User: The target is the GmrSD restriction endonucleases N-terminal domain-containing protein from Bacillales.

Target sequence: METGENIRIIVPTPDMKWGFFTVDVSRDEMSVAQFMSRLEVFKFNDPIQRNCVWPIEKKSLLIVSVLEEVSIGEIKTEVIRQNKKKFRNVLDGKQRLTTIRDYVRNRYALKDAFVRCFDEDGEQVLINVSGMYFNDLPQQYQDRIMALILDIKSYDDLDEKMKAELFQRWNNGEALKPSQLRKSKMSYDLLFAISELKQLEVFTAGFSNSAVNNDTHSDMLLKALSVLKTDNNTALDSKSINKFLDEDAFKTADIEELKELGNYLNDVYTLLDEKSVKKSFGASKSVTLLYVSKQAMKENRSPEEFASWVQTFFVKDYNKSGYSTSSGTTKLDSVKRRNNLGLEHYQTHFSN

Starting binder: SDAESFLQRVVAAAASRDPGESIGRVAEQDKRSPRARRLLRRLAAGGRTPDEIVAASIREDAPQLSPAGVRRLERQARVLGLPQFVPVFREAA

Modelled complex:
Amino acid sequence: METGENIRIIVPTPDMKWGFFTVDVSRDEMSVAQFMSRLEVFKFNDPIQRNCVWPIEKKSLLIVSVLEEVSIGEIKTEVIRQNKKKFRNVLDGKQRLTTIRDYVRNRYALKDAFVRCFDEDGEQVLINVSGMYFNDLPQQYQDRIMALILDIKSYDDLDEKMKAELFQRWNNGEALKPSQLRKSKMSYDLLFAISELKQLEVFTAGFSNSAVNNDTHSDMLLKALSVLKTDNNTALDSKSINKFLDEDAFKTADIEELKELGNYLNDVYTLLDEKSVKKSFGASKSVTLLYVSKQAMKENRSPEEFASWVQTFFVKDYNKSGYSTSSGTTKLDSVKRRNNLGLEHYQTHFSN
Amino acid sequence: SDAESFLQRVVAAAASRDPGESIGRVAEQDKRSPRARRLLRRLAAGGRTPDEIVAASIREDAPQLSPAGVRRLERQARVLGLPQFVPVFREAA
């Protein structure tokens, strides 16, 4: 843990002669060909990165930009050392690098892609490369992609707090989505746990592709942690969630509890038909289910028993429960109300 | 037009390292089209070079194009280093 509470804040004087703090940064340049030959040293799975996959139109525009030598911006990596080997952990530019990698590997065709050229008379023409995989491109275009120089900055000696601070500063000139800002505030253990848990089918099945692309299921898991930590006594707005993160409130035991409940719910999910899944596993409902599942596991309820209750509450009794009037809000009273409705129904269901 | 777009992609593919495979893949992507199916049948039949197969497609589909469309494709062939197709486009005009 950093001992930041011992750091003085001082007012500068004209005679001040102190050393500068400097982040250890170096610049690497490599061709796409060199990048492809050294793929094994690049790591793309840092949880601080966006989970968003680019649509084919955006990927295609990047490849056209490469072919026209329009700047694709610098790539930011950190040097990490593991078993006496150096790796490049990508902190910014994951989608740009993976788009180039996957195209050179011949994994997708371009869409609505036109490359500007000049003929022998100096007249501009467009070469239509739509529908072409890398191997279908004219040879001169394949060679041009492979020869492109990637601008890479490498940061060395970063600890987790410095990395989070740099990420915030790099994105200060552009608005961060709330989920990206929250990632910069999380401990590494929390980031890693959420990145794994959000891959469970139960936490994607009830979400639209847009919601998944906006990382809504990571926000849901943080909200569930907050409800579990406070026994349903918290608002779930950004201010409340950020306060928990700023205070480092979620400890190892809290994270392990979430993992147990998530795995239990994933087992429950496998027992429900498609219609029940769509009605039961949206964002607010998943928070309620994680909260109620804590009681169910304490009572040794099987996934089969819990699945039966889920169908009763979210499919059969939903319209008369009053749950929907508080669904989707983050205010304290609404959060308390909807999760208590779930818990009270669960308790009644199993008391008979 | 659909014919111009098809010929533009086929001519571009003819400039690849493996023209036969590349023109075949372009045609497979457009296989609902009668013109693409005819190209694929010519490839499957064998006995012709990729250049001969592309030239057949040009002779077949370029007459459907405007004079400007034919000129655009002729220029593309020159830019890509495929001058063998220039007279084929001129014949079709």
């Amino acid at each position: 843990m950093e001992t930041g509470e011992n750091i003085r804040i001082i007012v500068p004087t004209p005679d001040m002669k102190w050393g500068f703090f400097t982040v250890d940064v170096s610049r690497d340049e490599m061709s796409v060909a060199q990048f492809m030959s050294r793929l094994e040293v690049f790591k793309f799975n840092d949880p601080i990165q966006r989970n968003c996959v680019w649509p084919i139109e955006k990927k295609s525009l990047l490849i056209v930009s490469v072919l026209e030598e329009v700047s694709i911006g610098e790539i930011k990596t950190e040097v990490i050392r593991q078993n006496k080997k150096k790796f490049r952990n990508v902190l910014d530019g994951k989608q740009r690098l993976t788009t180039i990698r996957d195209y050179v590997r011949n994994r997708y065709a371009l869409k609505d892609a036109f490359v500007r050229c000049f003929d022998e008379d100096g007249e501009q023409v467009l070469i239509n490369v739509s529908g072409m995989y890398f191997n279908d491109l004219p040879q001169q275009y394949q060679d041009r992609i492979m020869a492109l120089i990637l601008d890479i900055k490498s940061y060395d000696d970063l600890d987790e707090k410095m990395k989070a601070e740099l990420f915030q500063r790099w994105n200060n000139g552009e608005a961060l989505k709330p989920s990206q800002l929250r990632k910069s505030k999380m401990s590494y253990d929390l980031l890693f746990a959420i990145s794994e848990l959000k891959q469970l089918e139960v936490f994607t099945a009830g979400f639209s592709n847009s919601a998944v692309n906006n990382d809504t299921h990571s926000d849901m898991l943080l909200k569930a942690l907050s409800v579990l930590k406070t026994d349903n006594n918290t608002a779930l707005d950004s201010k409340s969630i950020n306060k928990f993160l700023d205070e480092d409130a979620f400890k190892t035991a809290d994270i392990e509890e979430l993992k147990e409940l998530g795995n239990y719910l994933n087992d429950v999910y496998t027992l429900l038909d498609e219609k029940s899944v769509k009605k039961s596993f949206g964002a607010s409902k998943s928070v309620t289910l994680l909260y109620v599942s804590k009681q169910a596991m304490k009572e040794n309820r099987s996934p089969e028993e819990f699945a039966s209750w889920v169908q009763t509450f979210f499919v059969k009794d939903y319209n008369k429960s009053g749950y929907s009037t508080s669904s989707g809000t983050t205010k304290l009273d609404s959060v308390k109300r909807r999760n208590n409705l779930g818990l009270e129904h669960y308790q009644t269901h199993f008391s008979n | 037009s659909d014919a111009e777009s098809f010929l533009q992609r086929v001519v571009a593919a003819a400039a690849s390292r493996d023209p036969g495979e590349s023109i075949g893949r372009v045609a497979e992507q457009d296989k609902r089209s009668p013109r693409a199916r005819r190209l694929l049948r010519r490839l499957a039949a064998g006995g012709r070079t990729p250049d001969e197969i592309v030239a057949a497609s040009i002779r077949e589909d370029a007459p459907q194009l405007s004079p400007a469309g034919v000129r655009r494709l002729e220029r593309q062939a020159r830019v890509l280093g495929l001058p063998q197709f220039v007279p084929v486009f001129r014949e079709a005009a």

Expert: Every structure and every effect on binding here is a computational judgment of a predicted interface, not a measurement.

User: The first round mutates the binder with R17V/Q29Y. Its loop residue R17 hydrogen-bonds to target Q139, and Q29 in helix 2 to the backbone of target G131. What happens?

Expert: The pair is predicted to be very harmful, so the starting design remains the reference. The variant has no reliable placement on the target. Valine cannot replace arginine's side-chain hydrogen bond, and tyrosine may be too bulky beside target G131, but either mutation could be responsible.

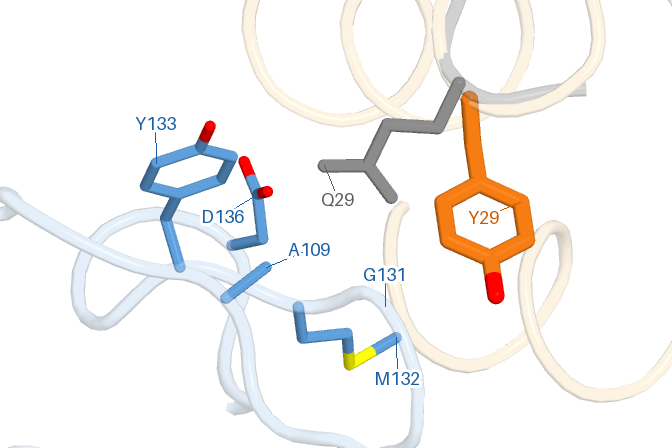
Q29Y is overlaid on the earlier pose near target G131, M132 and Y133, with the old side chain gray, the new one orange and target residues blue. Each close-up shows one of several predicted models, with close polar atoms joined by dashes; the description keeps to bonds found in a majority of the models.

User: What about A12N/Q29E? A12 in helix 1 rests against target M132, and Q29 has its bond to target G131.

Expert: The modelled interaction gets far weaker, with no trustworthy pose. Polar asparagine may fit poorly against methionine, while glutamate cannot donate a hydrogen bond to a backbone carbonyl as glutamine can.

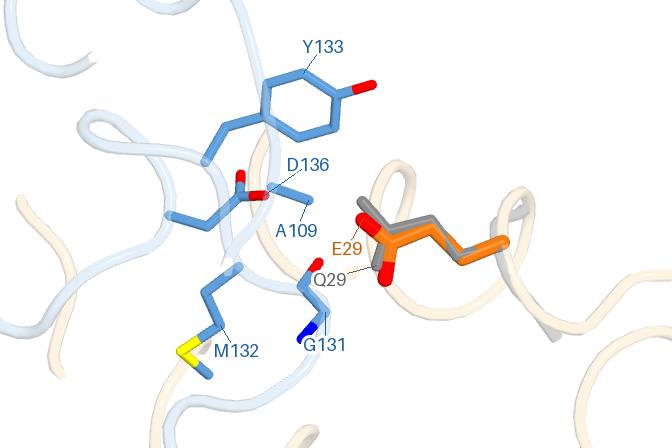
Q29E is overlaid on the earlier pose beside target G131, M132 and Y133.

User: Next is A13G/S16V. A13 in helix 1 grazes target M132 and D136, and S16 in the following loop sits against that same aspartate.

Expert: This variant is predicted to bind much worse, and its position on the target is uncertain. Glycine could loosen the helix, and valine would put a branched, nonpolar group beside a charge that serine suits better.

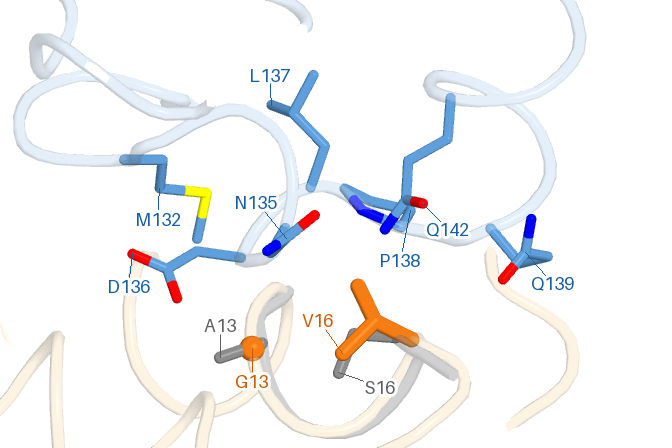
S16V and A13G appear on the earlier pose with target M132, D136 and P138.

User: How does Q29N/R35E fare? Q29 bonds to the backbone of target G131, while R35 in helix 3 has no consistent partner on the target.

Expert: The modelled interface improves greatly, and this becomes the reference. Binder N29 only brushes target G131, without the hydrogen bond, while binder R9 gains contact with target M132. The shorter amide may let the helices settle differently, or the charge reversal at 35 may act indirectly. Neither mutation can take the credit alone.

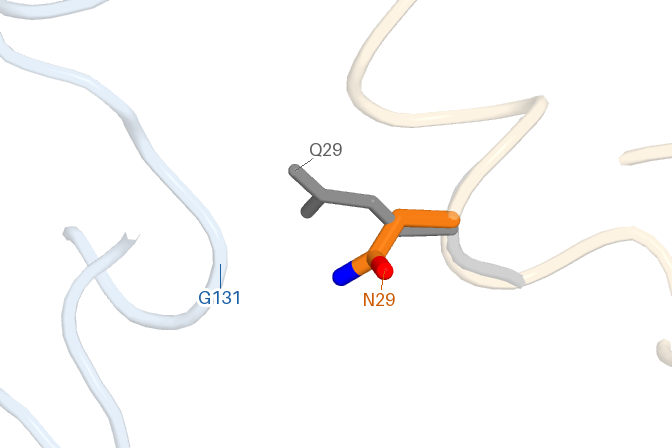
Q29N is shown beside target G131, with the old binder overlaid on the new pose.

User: On that reference, what does S16Y/R17Y do? In the binder's loop, S16 contacts target D136 and R17 hydrogen-bonds to target Q139.

Expert: The modelled interface deteriorates sharply, leaving no dependable pose. Adjacent aromatic rings may crowd a loop that lies close to the target, and the arginine's bond is given up as well.

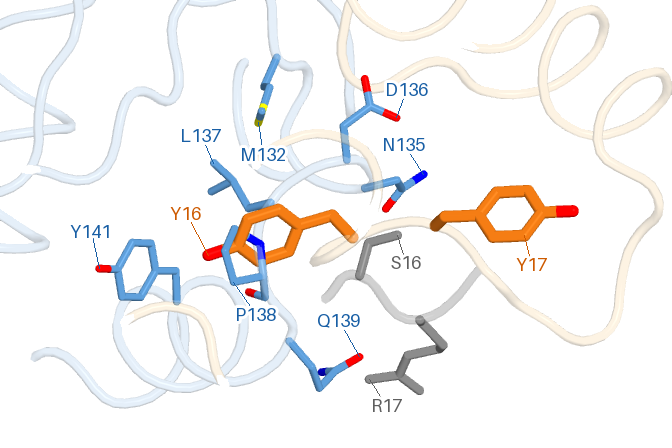
S16Y and R17Y are laid onto the earlier pose near target D136, P138 and Q139.

User: And S1Y/S16L? S1, at the binder's N terminus, makes no lasting target contact, whereas S16 lies against target D136.

Expert: Binding is predicted to be far worse, and the new contacts cannot be established. S16L is the likelier cause, since valine, tyrosine and leucine there all accompany large losses. That suggests a need for a small polar residue, though each came with a second mutation.

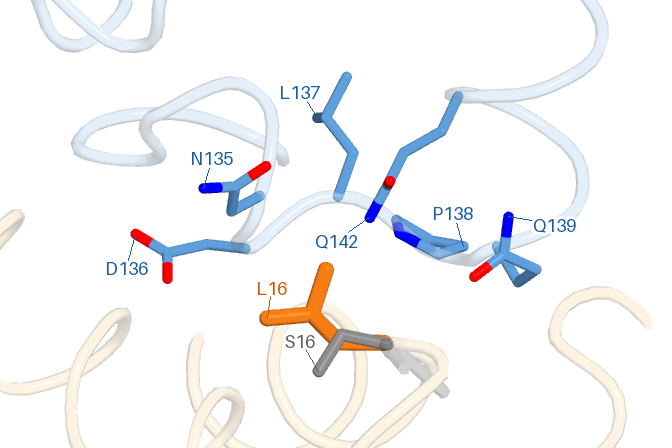
S16L is placed on the earlier pose among target N135, D136 and L137.

User: This round is S22I/L80M. S22 in helix 2 hydrogen-bonds to target D136, and L80 in helix 5 nestles against target I127 and P138.

Expert: Together they are predicted to be strongly harmful, and no clear binding arrangement emerges. Isoleucine lacks the hydroxyl that bonds to the aspartate. Methionine stays hydrophobic, but may fill the nonpolar patch less snugly than branched leucine.

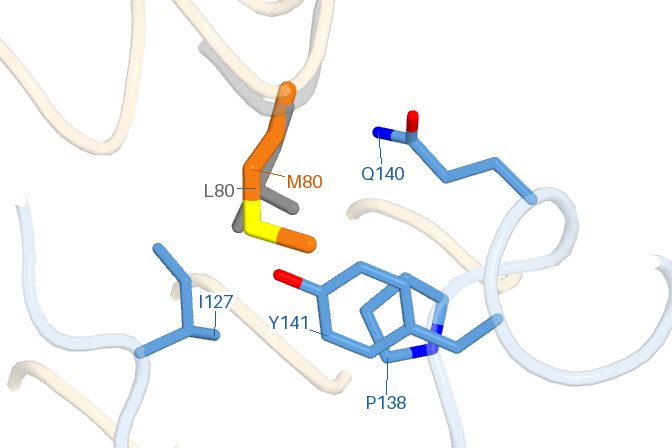
L80M is overlaid on the earlier pose by target I127, P138, Q140 and Y141.

User: What of R9L/R17K? R9 in helix 1 lies along target N128, S130 and M132, and R17 bonds to target Q139.

Expert: The pair is predicted to be harmless but brings no real gain, so it is not carried forward. Binder L9 keeps only target N128, K17 lightly touches target Q139 and Q142, and binder S5 loses its hydrogen bond to target N128. The lost contacts seem dispensable here, perhaps because lysine preserves a long, positive side chain at 17.

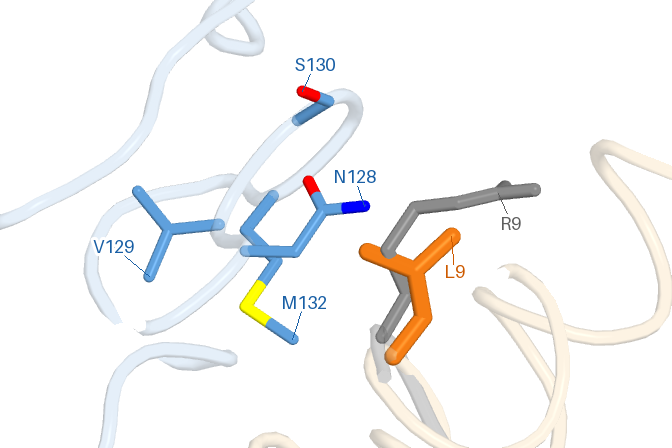
R9L is shown with target N128, V129, S130 and M132.

User: Then comes D2P/A77M. Neither D2 in helix 1 nor A77 in helix 5 touches the target consistently.

Expert: The modelled interaction gets weaker, and the reference stays. Neither new residue gains a steady partner, so the contacts do not explain the loss.

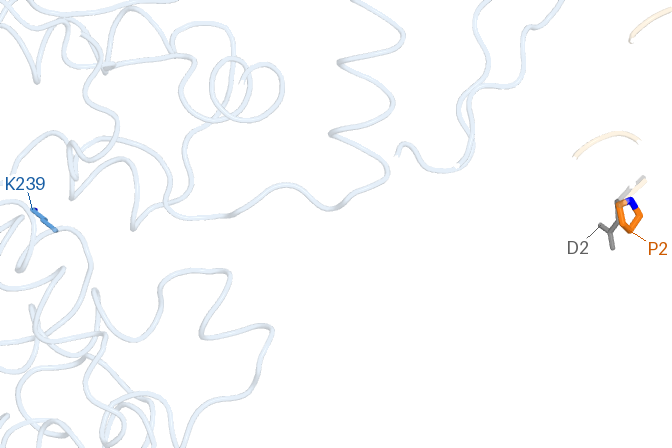
D2P is shown with target K239.

User: What follows from R25G/R72E? R25 in helix 2 leans on target Y133 and forms a salt bridge with target D136. R72 in helix 5 hydrogen-bonds to the backbone of target D246.

Expert: The variant is predicted to bind far worse and cannot be placed with confidence. Glycine removes the salt bridge and packing and may destabilize the helix, while glutamate cannot donate arginine's hydrogen bond. Any of these could contribute.

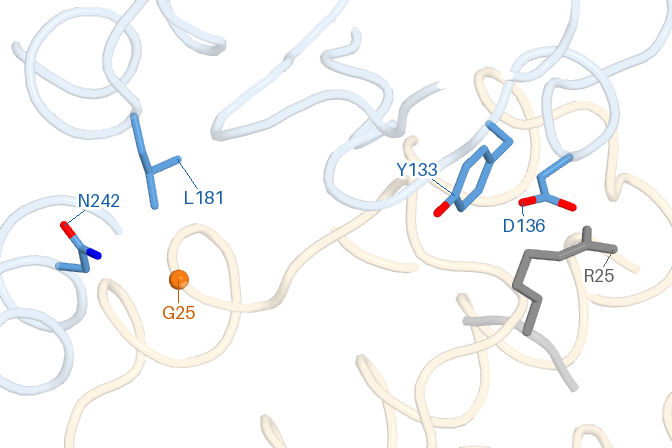
R25G appears on the earlier pose with target Y133, D136, L181 and N242.

User: How about D2P/Q76A? D2 has no regular target contact, and Q76 in helix 5 presses against target I127.

Expert: This combination is predicted to be helpful and becomes the reference. Binder P2 still has no steady partner, A76 just skims target V125 and I127, and the bond from binder S5 to target N128 disappears. Alanine favors helices and may suit that hydrophobic surface better than a polar amide. D2P occurs in both a loss and a gain, which points toward its companions as the difference, but its own effect is unknown.

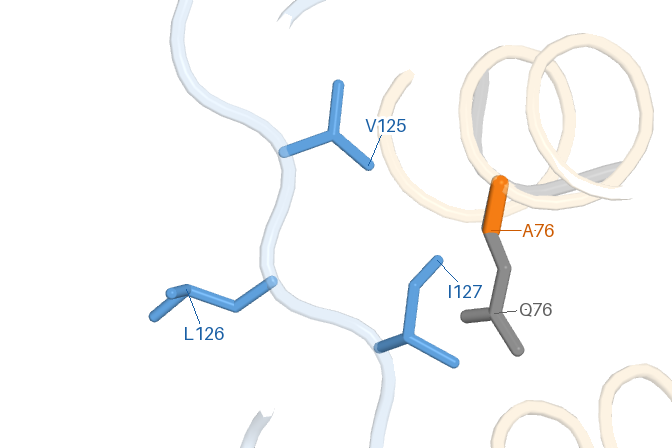
Q76A is shown beside target V125, L126 and I127.

User: Next is S57L/P63K, both in the binder's helix 4 and neither in sustained contact with the target.

Expert: The modelled interface deteriorates, so both are dropped. The replacements also lack steady contacts, leaving no direct explanation, though a change in the binder's own shape is possible.

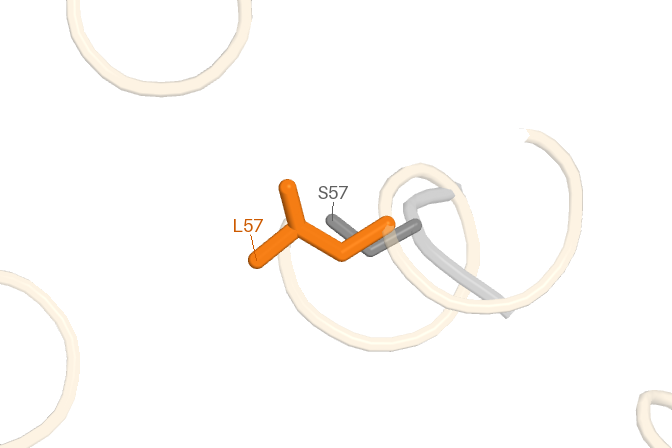
S57L is shown with no target residue near enough to draw.

User: And R17L/R78D? Loop residue R17 bonds to target Q139, while R78 in helix 5 only just reaches target E120.

Expert: A much weaker modelled interaction results, without a credible pose. Leucine removes the charge and hydrogen bonding at 17, and aspartate at 78 could be repelled by target E120.

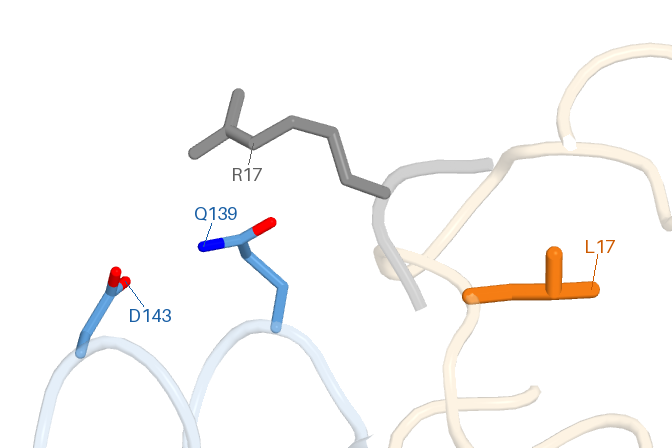
R17L is laid onto the earlier pose near target Q139 and D143.

User: Which design is best overall?

Expert: The one carrying D2P/Q29N/R35E/Q76A, which has a confidently modelled interface and is predicted to bind far better than the start.

Final binder: SPAESFLQRVVAAAASRDPGESIGRVAENDKRSPEARRLLRRLAAGGRTPDEIVAASIREDAPQLSPAGVRRLERAARVLGLPQFVPVFREAA

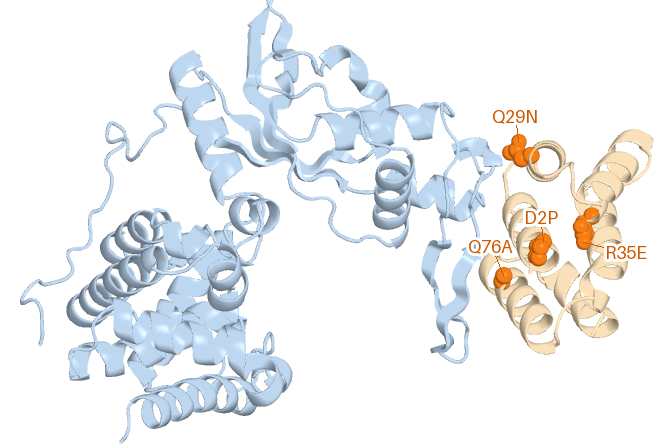
The whole final complex shows the target in pale blue and the binder in pale orange, with side chains that differ from the start as orange spheres.

User: What does this target want from a binder?

Expert: The predictions favor polar partners around target D136: a small serine at binder 16, a hydrogen bond from S22, and a salt bridge from R25, which also lies against target Y133. At target Q139, they favor a backbone hydrogen bond from binder A15 and a long, positive residue at 17, where lysine appears tolerated.

In helix 1, binder Q8 bonds to target N128, while R9 and the small A12 cover target M132, although leucine seems acceptable at 9. In helix 5, binder R75 forms salt bridges with target D119 and E123. Hydrophobic V79 meets target C117 and V125, and binder L80 meets target I127 and P138.

The predictions also favor the shorter binder residues N29 and A76, alongside E35 and P2. They argue against larger hydrophobic residues at 16, hydrophobic or aromatic ones at 17, tyrosine or glutamate at 29, and removing the partners of target D136. Because all mutations come in pairs, each single-position preference remains an inference.